The target is DNA-3-methyladenine glycosylase I from an unclassified Mesorhizobium, a DNA repair enzyme that removes alkylated bases. The site poses a problem of mixed chemistry. Lysines and arginines (K23, K27, K39, K129, K137, R50, R144) surround aromatic surfaces at Y42, W51, Y173 and W176, while D139 and D172 add local patches of negative charge. A binder therefore needs acids for the basic rim, flat hydrophobic groups for the aromatic surfaces, and polar groups for the exposed loop backbone.

The starting binder is a 68-residue minibinder with three helices. Helix 1 supplies most of the contacts, and helix 2, the loop after it and helix 3 cover the target's loops around S47, G48 and H118.

Target sequence: MTLEEYLGYRQRVVELDPDAMKKVETKSPPIDATDFALKVSYVILNSGMRWTVAQDIWSRMKPSLIETGEVGDTFGHPGKKKSINQVMTNRTDYFDGFRSVWQIGSDAVIEFCETLPHVGGITKYHLAKNLGVDVAKPDVLLERVAARSGETVQELCSRLSNRSGDSVSKVDYVIWKACQQGWWGA

Starting binder sequence: QDDDDFEMEFFDERTKANFQEYYKEKGGKVTKDDLKEFMKNIYGDDEFEDDEDFNDEYFEAWIKDYLQ

Modelled complex:
């Protein structure tokens, strides 16, 4: 994908949703251990679940986590409940680990995310973005775009980020949206 | 929370698109084991620690939701 193609797709994305570029801005890192653990817990909850269903459960679970430190009876999935309670119970140690890898860099944060309960080889990118890392998520659609120019997803998104002035997160979203809408490859 | 909801929606819509490509690559037929493989590649090995959590009802609901 050339810069000219990317900028054309970005314009179309903004036409569909004028707030899209603001919504995909790089996030602030968590302010404390509880904030960190809540971000991890929401990603665990959303795993294998439609986001609207997860959002509804989260509206009840988040207050319970803040008030009691536990999932309680807000959710019944045994594996996720165990993992979310583990993250909450050990949040100080996990947050100290996060702070250490944050000082190293983005790749260290991403690999740290994969060590957390219910965080896997793709979900680690999703969590890292929610924790404030400016990174692209590799997937089959973006891999096809990158392959046309002999690049990895990260190389493609970094190149377009540097040339456009957009964050990697913005580039990632624009390219994905162009694929989802059928604009790319048409 | 509101800042996280967009990323959750975005991640979920990406998962849906990736699953539709996986479903097509499987010839329009995905077994329970195929879906377990797909989900482990995205969410990690410990997503389904118990086969009781990954039953036929969950499988059928997932397929219905992610092929729409």
């Amino acid at each position: 994908m050339t810069l000219e193609e990317y900028l054309g797709y970005r314009q179309r994305v903004v036409e569909l949703d004028p707030d899209a570029m603001k919504k995909v801005e790089t996030k602030s890192p968590p302010i404390d251990a509880t904030d960190f653990a809540l971000k991890v817990s929401y990603v665990i909850l959303n795993s294998g679940m439609r986001w609207t269903v997860a959002q509804d459960i989260w509206s009840r679970m988040k207050p319970s986590l803040i008030e009691t430190g536990e999932v309680g009876d807000t959710f019944g999935h045994p594996g996720k409940k165990k993992s979310i309670n583990q993250v909450m119970t050990n949040r100080t140690d996990y947050f100290d680990g996060f702070r250490s890898v944050w000082q190293i860099g983005s790749d260290a944060v991403i690999e740290f995310c994969e060590t957390l309960p219910h965080v896997g080889g793709i979900t680690k990118y999703h969590l890292a973005k929610n924790l404030g890392v400016d990174v692209a998520k590799p997937d089959v659609l973006l891999e096809r775009v990158a392959a046309r120019s002999g690049e990895t997803v990260q190389e493609l998104c970094s190149r377009l980020s540097n040339r456009s002035g957009d964050s990697v997160s913005k580039v990632d979203y624009v390219i994905w949206k162009a694929c989802q809408q059928g604009w790319w490859g048409a | 929370q509101d800042d996280d909801d967009f990323e959750m929606e975005f991640f979920d819509e990406r998962t849906k698109a990736n699953f539709q490509e996986y479903y097509k690559e499987k010839g329009g037929k995905v077994t329970k084991d195929d879906l377990k493989e797909f989900m482990k590649n995205i969410y990690g090995d410990d997503e389904f620690e118990d086969d009781e959590d990954f039953n036929d009802e969950y499988f059928e609901a997932w397929i219905k939701d992610y092929l729409q």

The structures here, like the changes in binding, are computed, not measured. Each mutant is made from the baseline, meaning the best design so far, and replaces it only if its predicted affinity is higher.

## Mutant 1: K16E

This swap reverses a charge on binder helix 1, from lysine to glutamate. Predicted affinity is much lower, and the baseline stays. K16 has no lasting contact with the target, and the model finds no trustworthy bound arrangement for E16, so contacts cannot explain the drop. Possibly, one more negative charge burdens a helix that is already strongly acidic.

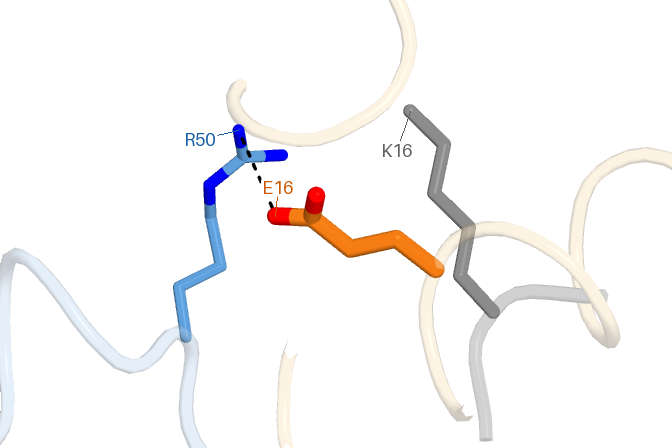
Close-up of K16E, with the old side chain in gray, the new one in orange and the target's R50 in blue. In every panel, a dashed line is a polar contact in that particular model; the description keeps to bonds found in a majority of the models.

## Mutant 2: Y43F and E47D

Y43F removes a hydroxyl from helix 2, and E47D shortens an acid in the loop that follows. Together they are predicted to be deleterious. In the baseline, the Y43 side chain hydrogen-bonds to the backbone of target G48. F43 still rests against S47 and G48 and adds T123, but that hydrogen bond is gone, as is the backbone pairing with G120. D47 stays against H118 and gains a hydrogen bond to it. Farther away, D12 loses its contacts with R50 and its hydrogen bond to the W51 backbone. The missing hydroxyl is a plausible cause, though the pair does not separate the two swaps.

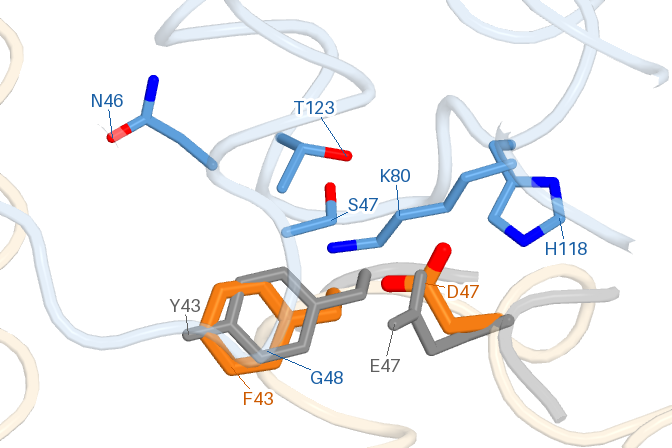
Close-up of Y43F and E47D with target residues N46, S47, G48, K80, H118 and T123.

## Mutant 3: E7V

Here a helix 1 acid becomes a small hydrophobic residue. Predicted affinity decreases sharply. E7 lies along target K27 and forms a salt bridge with K129. Valine cannot offer a charge to either lysine, which probably matters in so basic a spot. The model gives no reliable pose for V7, so its new surroundings remain unknown.

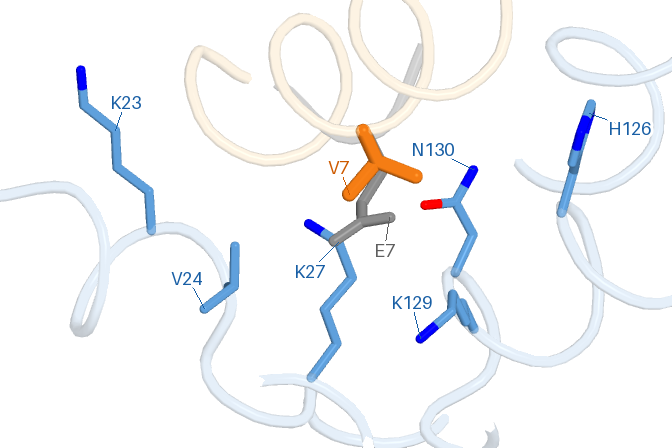
Close-up of E7V with target residues K23, V24, K27, H126, K129 and N130.

## Mutant 4: E25Q

E25, near the end of helix 1, trades its charge for a neutral amide of similar size. Predicted affinity is lower. Both the old and the new side chain only graze target R144, so the local contact hardly changes. Losing a negative charge near an arginine may account for part of the result. Elsewhere, the E7 salt bridge with K129 and the E47 contact with H118 also disappear, for no evident reason.

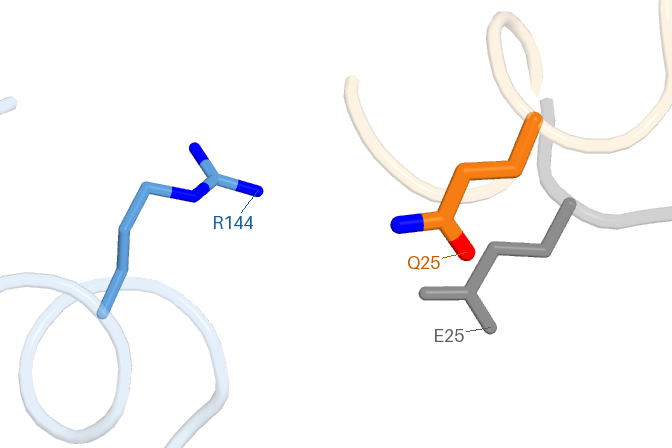
Close-up of E25Q with target residue R144.

## Mutant 5: D5A

This swap cuts a helix 1 acid back to a methyl group. It is predicted to be about neutral, so the baseline is kept. D5 hydrogen-bonds to target Y42 and Q55, whereas A5 merely brushes W51 and Q55. Around it, the D4 backbone gains a hydrogen bond to Y42 and M8 moves against W51 and A54, while D3 and E7 lose polar contacts with K27 and K129. The new contacts may roughly offset the lost ones.

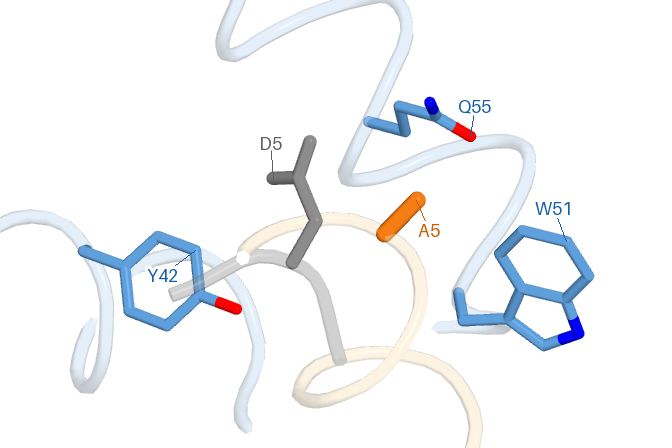
Close-up of D5A with target residues Y42, W51 and Q55.

## Mutant 6: N18A and W62Y

N18A strips a polar side chain from helix 1, and W62Y exchanges one aromatic for a smaller one on helix 3. Predicted affinity decreases. N18 sits against target D139 and V140, and its side chain hydrogen-bonds to the V140 backbone; A18 keeps no lasting contact. W62 only skims G48, and Y62 does not hold on to it. The lost hydrogen bond is the larger visible change, but this mutant cannot assign the blame.

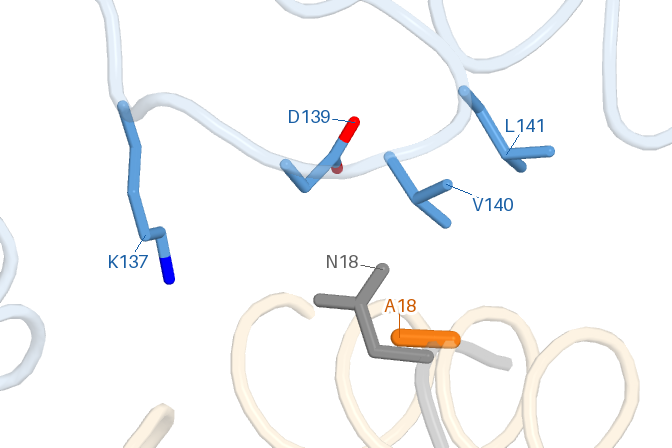
Close-up of N18A with target residues K137, D139, V140 and L141.

## Mutant 7: F6M

An aromatic ring on helix 1 gives way to a flexible thioether chain. The swap is predicted to be deleterious. F6 nestles among target K23, V24 and Y173, while M6 keeps only K23. F10 picks up V24, but E7 loses its salt bridge with K129, and D12 loses its polar contacts with R50 and W51. A likely reason is that methionine lacks the flat ring that suits an aromatic neighbor such as Y173.

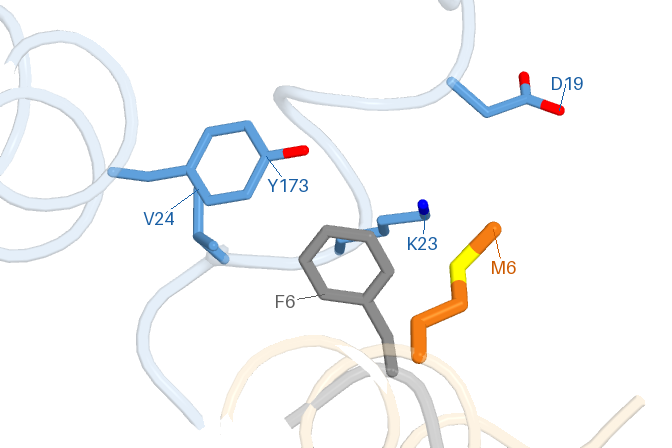
Close-up of F6M with target residues D19, K23, V24 and Y173.

## Mutant 8: D12S

A helix 1 acid becomes a small, neutral hydroxyl residue. Predicted affinity is lower. D12 forms a salt bridge with target R50, and its side chain hydrogen-bonds to the W51 backbone. S12 still lies against W51 but has neither polar contact. The loss of charge opposite an arginine is a reasonable explanation, although E7 gains a salt bridge with K137 in partial exchange.

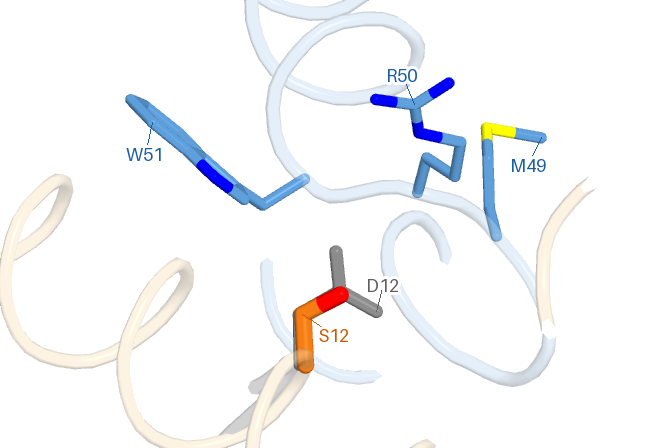
Close-up of D12S with target residues M49, R50 and W51.

## Mutant 9: N18S

This swap puts a smaller polar side chain at position 18 of helix 1. Predicted affinity is higher, and N18S enters the baseline. Locally, contact thins out: N18 holds D139 and the V140 backbone, while S18 just grazes both residues. The gains lie elsewhere, with E7 reaching K129 and K137 and F11 meeting I122. R14 also no longer crowds the like-charged K129, which may help, but the contacts at position 18 itself do not explain the improvement.

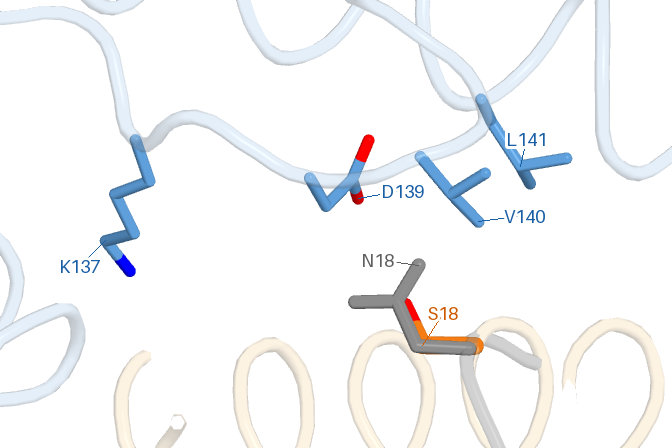
Close-up of N18S with target residues K137, D139, V140 and L141.

## Mutant 10: M8Q

A hydrophobic residue in the middle of the helix 1 interface becomes a polar amide. The swap is predicted to be beneficial and joins the baseline. M8 lies against target Y42, V43 and N46. Q8 keeps N46, adds W51 and hydrogen-bonds to H126. That polar partner probably favors glutamine over methionine. The gain comes even though D12 and E13 lose their salt bridges with R50.

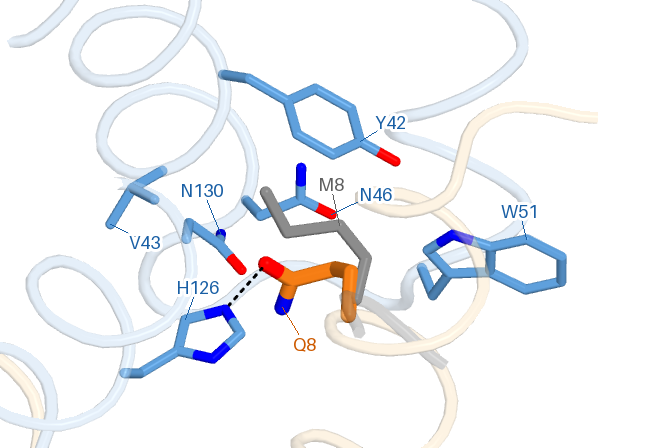
Close-up of M8Q with target residues Y42, V43, N46, W51, H126 and N130.

## Mutant 11: D12S and D65L

Two acids go at once, one on helix 1 and one on helix 3. Predicted affinity falls steeply. In the current baseline, D12 hydrogen-bonds to the W51 backbone and D65 forms a salt bridge with target R50. Neither new residue is placed with confidence, so their contacts cannot be compared. Removing two negative charges near R50 is a plausible cause. D12S alone already lowers predicted affinity in an earlier baseline, but the share due to D65L is unknown.

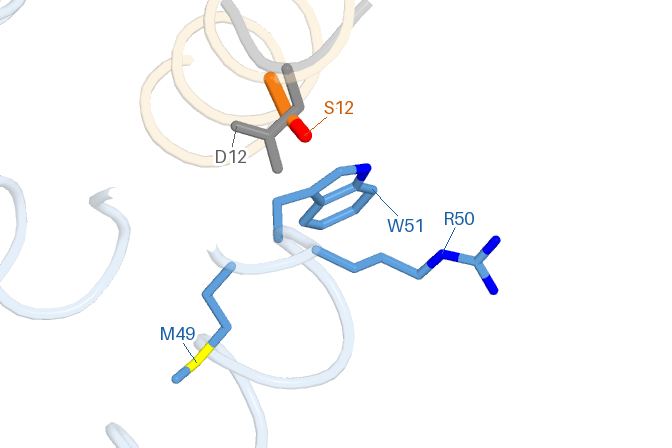
Close-up of D12S with target residues M49, R50 and W51.

## Mutant 12: A17V

This helix 1 swap adds a little hydrophobic bulk. It makes almost no difference to predicted affinity, so A17 remains. A17 brushes target L141 and W176, and V17 settles more firmly against both. Meanwhile D5 loses its hydrogen bond to Q55, which may cancel the modest hydrophobic gain.

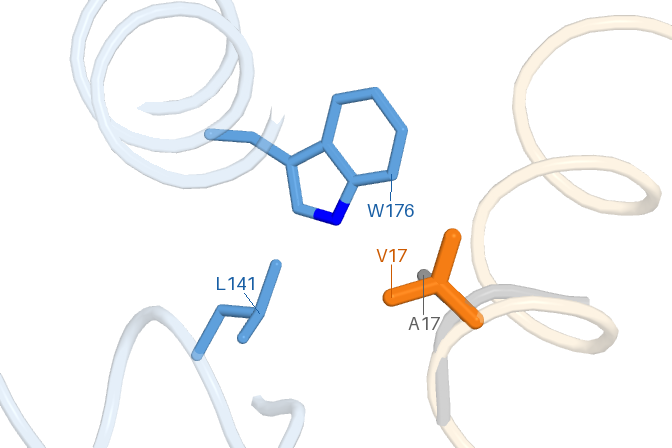
Close-up of A17V with target residues L141 and W176.

## Mutant 13: W62Y

The helix 3 swap seen earlier beside N18A now stands alone. It is predicted to be neutral. W62 rests against target G48, and Y62 makes no lasting contact. Glycine has no side chain to grip, so this contact is probably worth little. The result hints that N18A matters more in the earlier pair, though the baseline has changed since then.

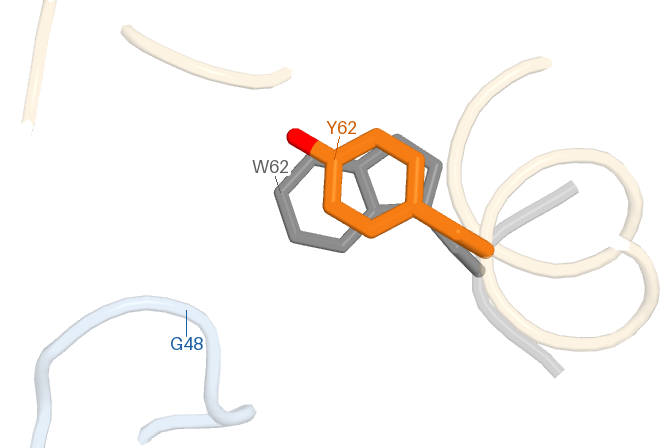
Close-up of W62Y with target residue G48.

## Mutant 14: S18D and Y43G

S18D places an acid on helix 1, and Y43G removes an entire side chain from helix 2. Predicted affinity is far lower. D18 hydrogen-bonds to the V140 backbone but sits near D139, a like charge. G43 only skims the loops where Y43 lies against S47, G48 and T123, and the backbone pairing with G120 is lost. E7 also loses its contacts with K129 and K137. Repulsion at D139 and the missing aromatic ring could both contribute, and the pair leaves their shares open.

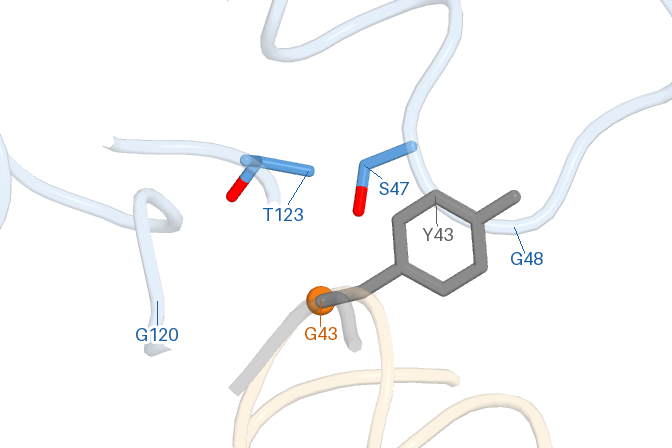
Close-up of Y43G with target residues S47, G48, G120 and T123.

## Mutant 15: E47D

The loop acid becomes shorter by one carbon, this time with no second swap. Predicted affinity is essentially unchanged. E47 hydrogen-bonds to target S47, while D47 hydrogen-bonds to H118 instead. One polar contact replaces another, which may be why the balance holds, even as D5 loses W51.

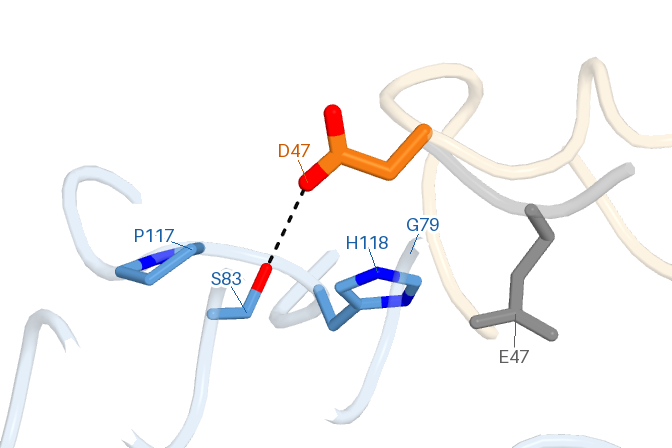
Close-up of E47D, the old binder laid onto the new pose, with target residues G79, S83, P117 and H118.

## Mutant 16: E47L and E60K

E47L turns the loop acid hydrophobic, and E60K reverses a charge on helix 3. Predicted affinity increases, and both swaps enter the baseline. L47 still rests against target S47 but gives up the hydrogen bond. Position 60 has no lasting contact before or after. E7 gains a salt bridge with K27, while the D3 backbone loses its hydrogen bond there. An acid facing a neutral serine may be cheap to replace, but the contacts do not show where the gain comes from or which swap brings it.

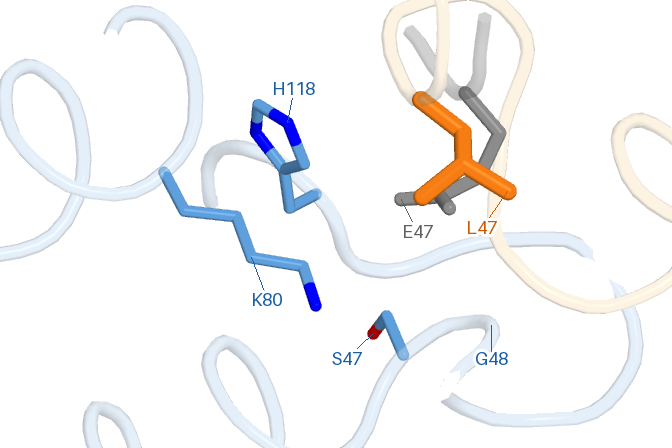
Close-up of E47L with target residues S47, G48, K80 and H118.

## Mutant 17: D46E

This loop swap lengthens an acid and keeps its charge. It is predicted to be neutral, and D46 stays. Both side chains hydrogen-bond to the backbone of target H118. E46 also reaches P117, but the binder's own backbone hydrogen bond to H118 is lost. The retained charge and side-chain hydrogen bond probably explain the small effect.

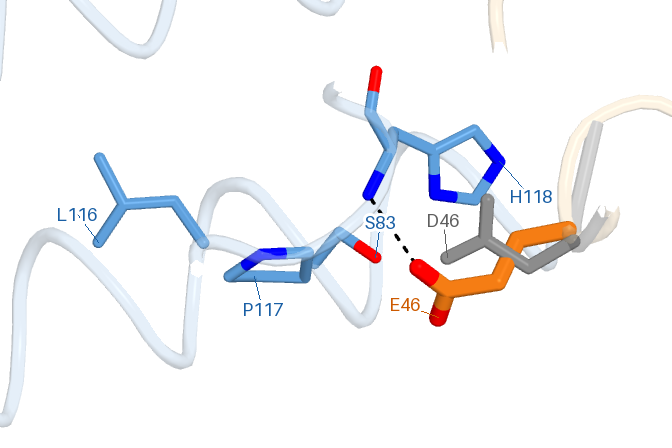
Close-up of D46E with target residues S83, L116, P117 and H118.

## The final design

The overall best is the baseline carrying N18S, M8Q, E47L and E60K. Its predicted affinity is much higher than that of the starting design, and its interface is modelled with confidence.

Final binder sequence: QDDDDFEQEFFDERTKASFQEYYKEKGGKVTKDDLKEFMKNIYGDDLFEDDEDFNDEYFKAWIKDYLQ

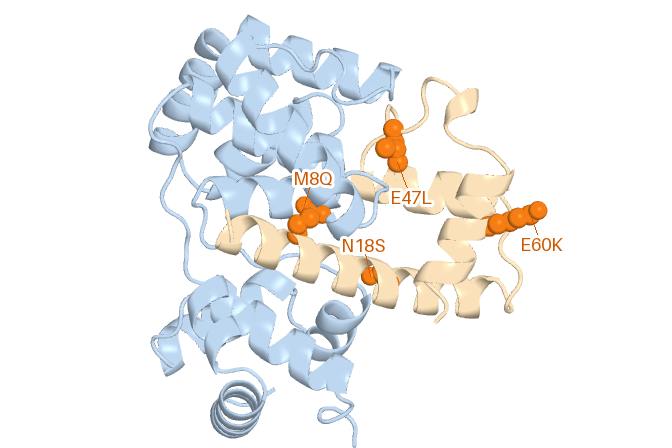
The whole final complex, with the target in pale blue, the binder in pale orange and the side chains that differ from the start as orange spheres.

## What this site wants from a binder

The predictions favor an acidic, aromatic helix 1. An acid at position 7 suits the K27, K129 and K137 cluster, and valine there does very badly. Position 12 also favors an acid, beside W51 and R50, since serine alone lowers predicted affinity. E25 is better kept charged, although its contact is faint. Position 6 favors phenylalanine over methionine, against V24 and Y173.

Position 8 favors glutamine, which can serve both W51 and H126. Position 18 does best with serine. Asparagine ranks lower, while alanine and aspartate appear only in poor pairs, so their own effects are uncertain. Y43 seems worth keeping for its ring and hydroxyl, with the same caution, because both replacements come with a second swap.

Other positions are more forgiving. D5A, A17V, W62Y, E47D and D46E are all close to neutral in the predictions. Leucine at 47 is acceptable alongside K60, but neither is tested alone.

F10, E13, R14, E21 and I42 also make contacts in the final model. R14 is notable as a basic residue paired with D139 and D172. None of these is varied, so their importance is inferred from contacts only.

What to avoid, then, is removing acids that face the basic rim, trimming aromatic rings that cover the target, or placing an acid near D139. K16E adds a further warning: a residue without target contact can still matter greatly to the prediction.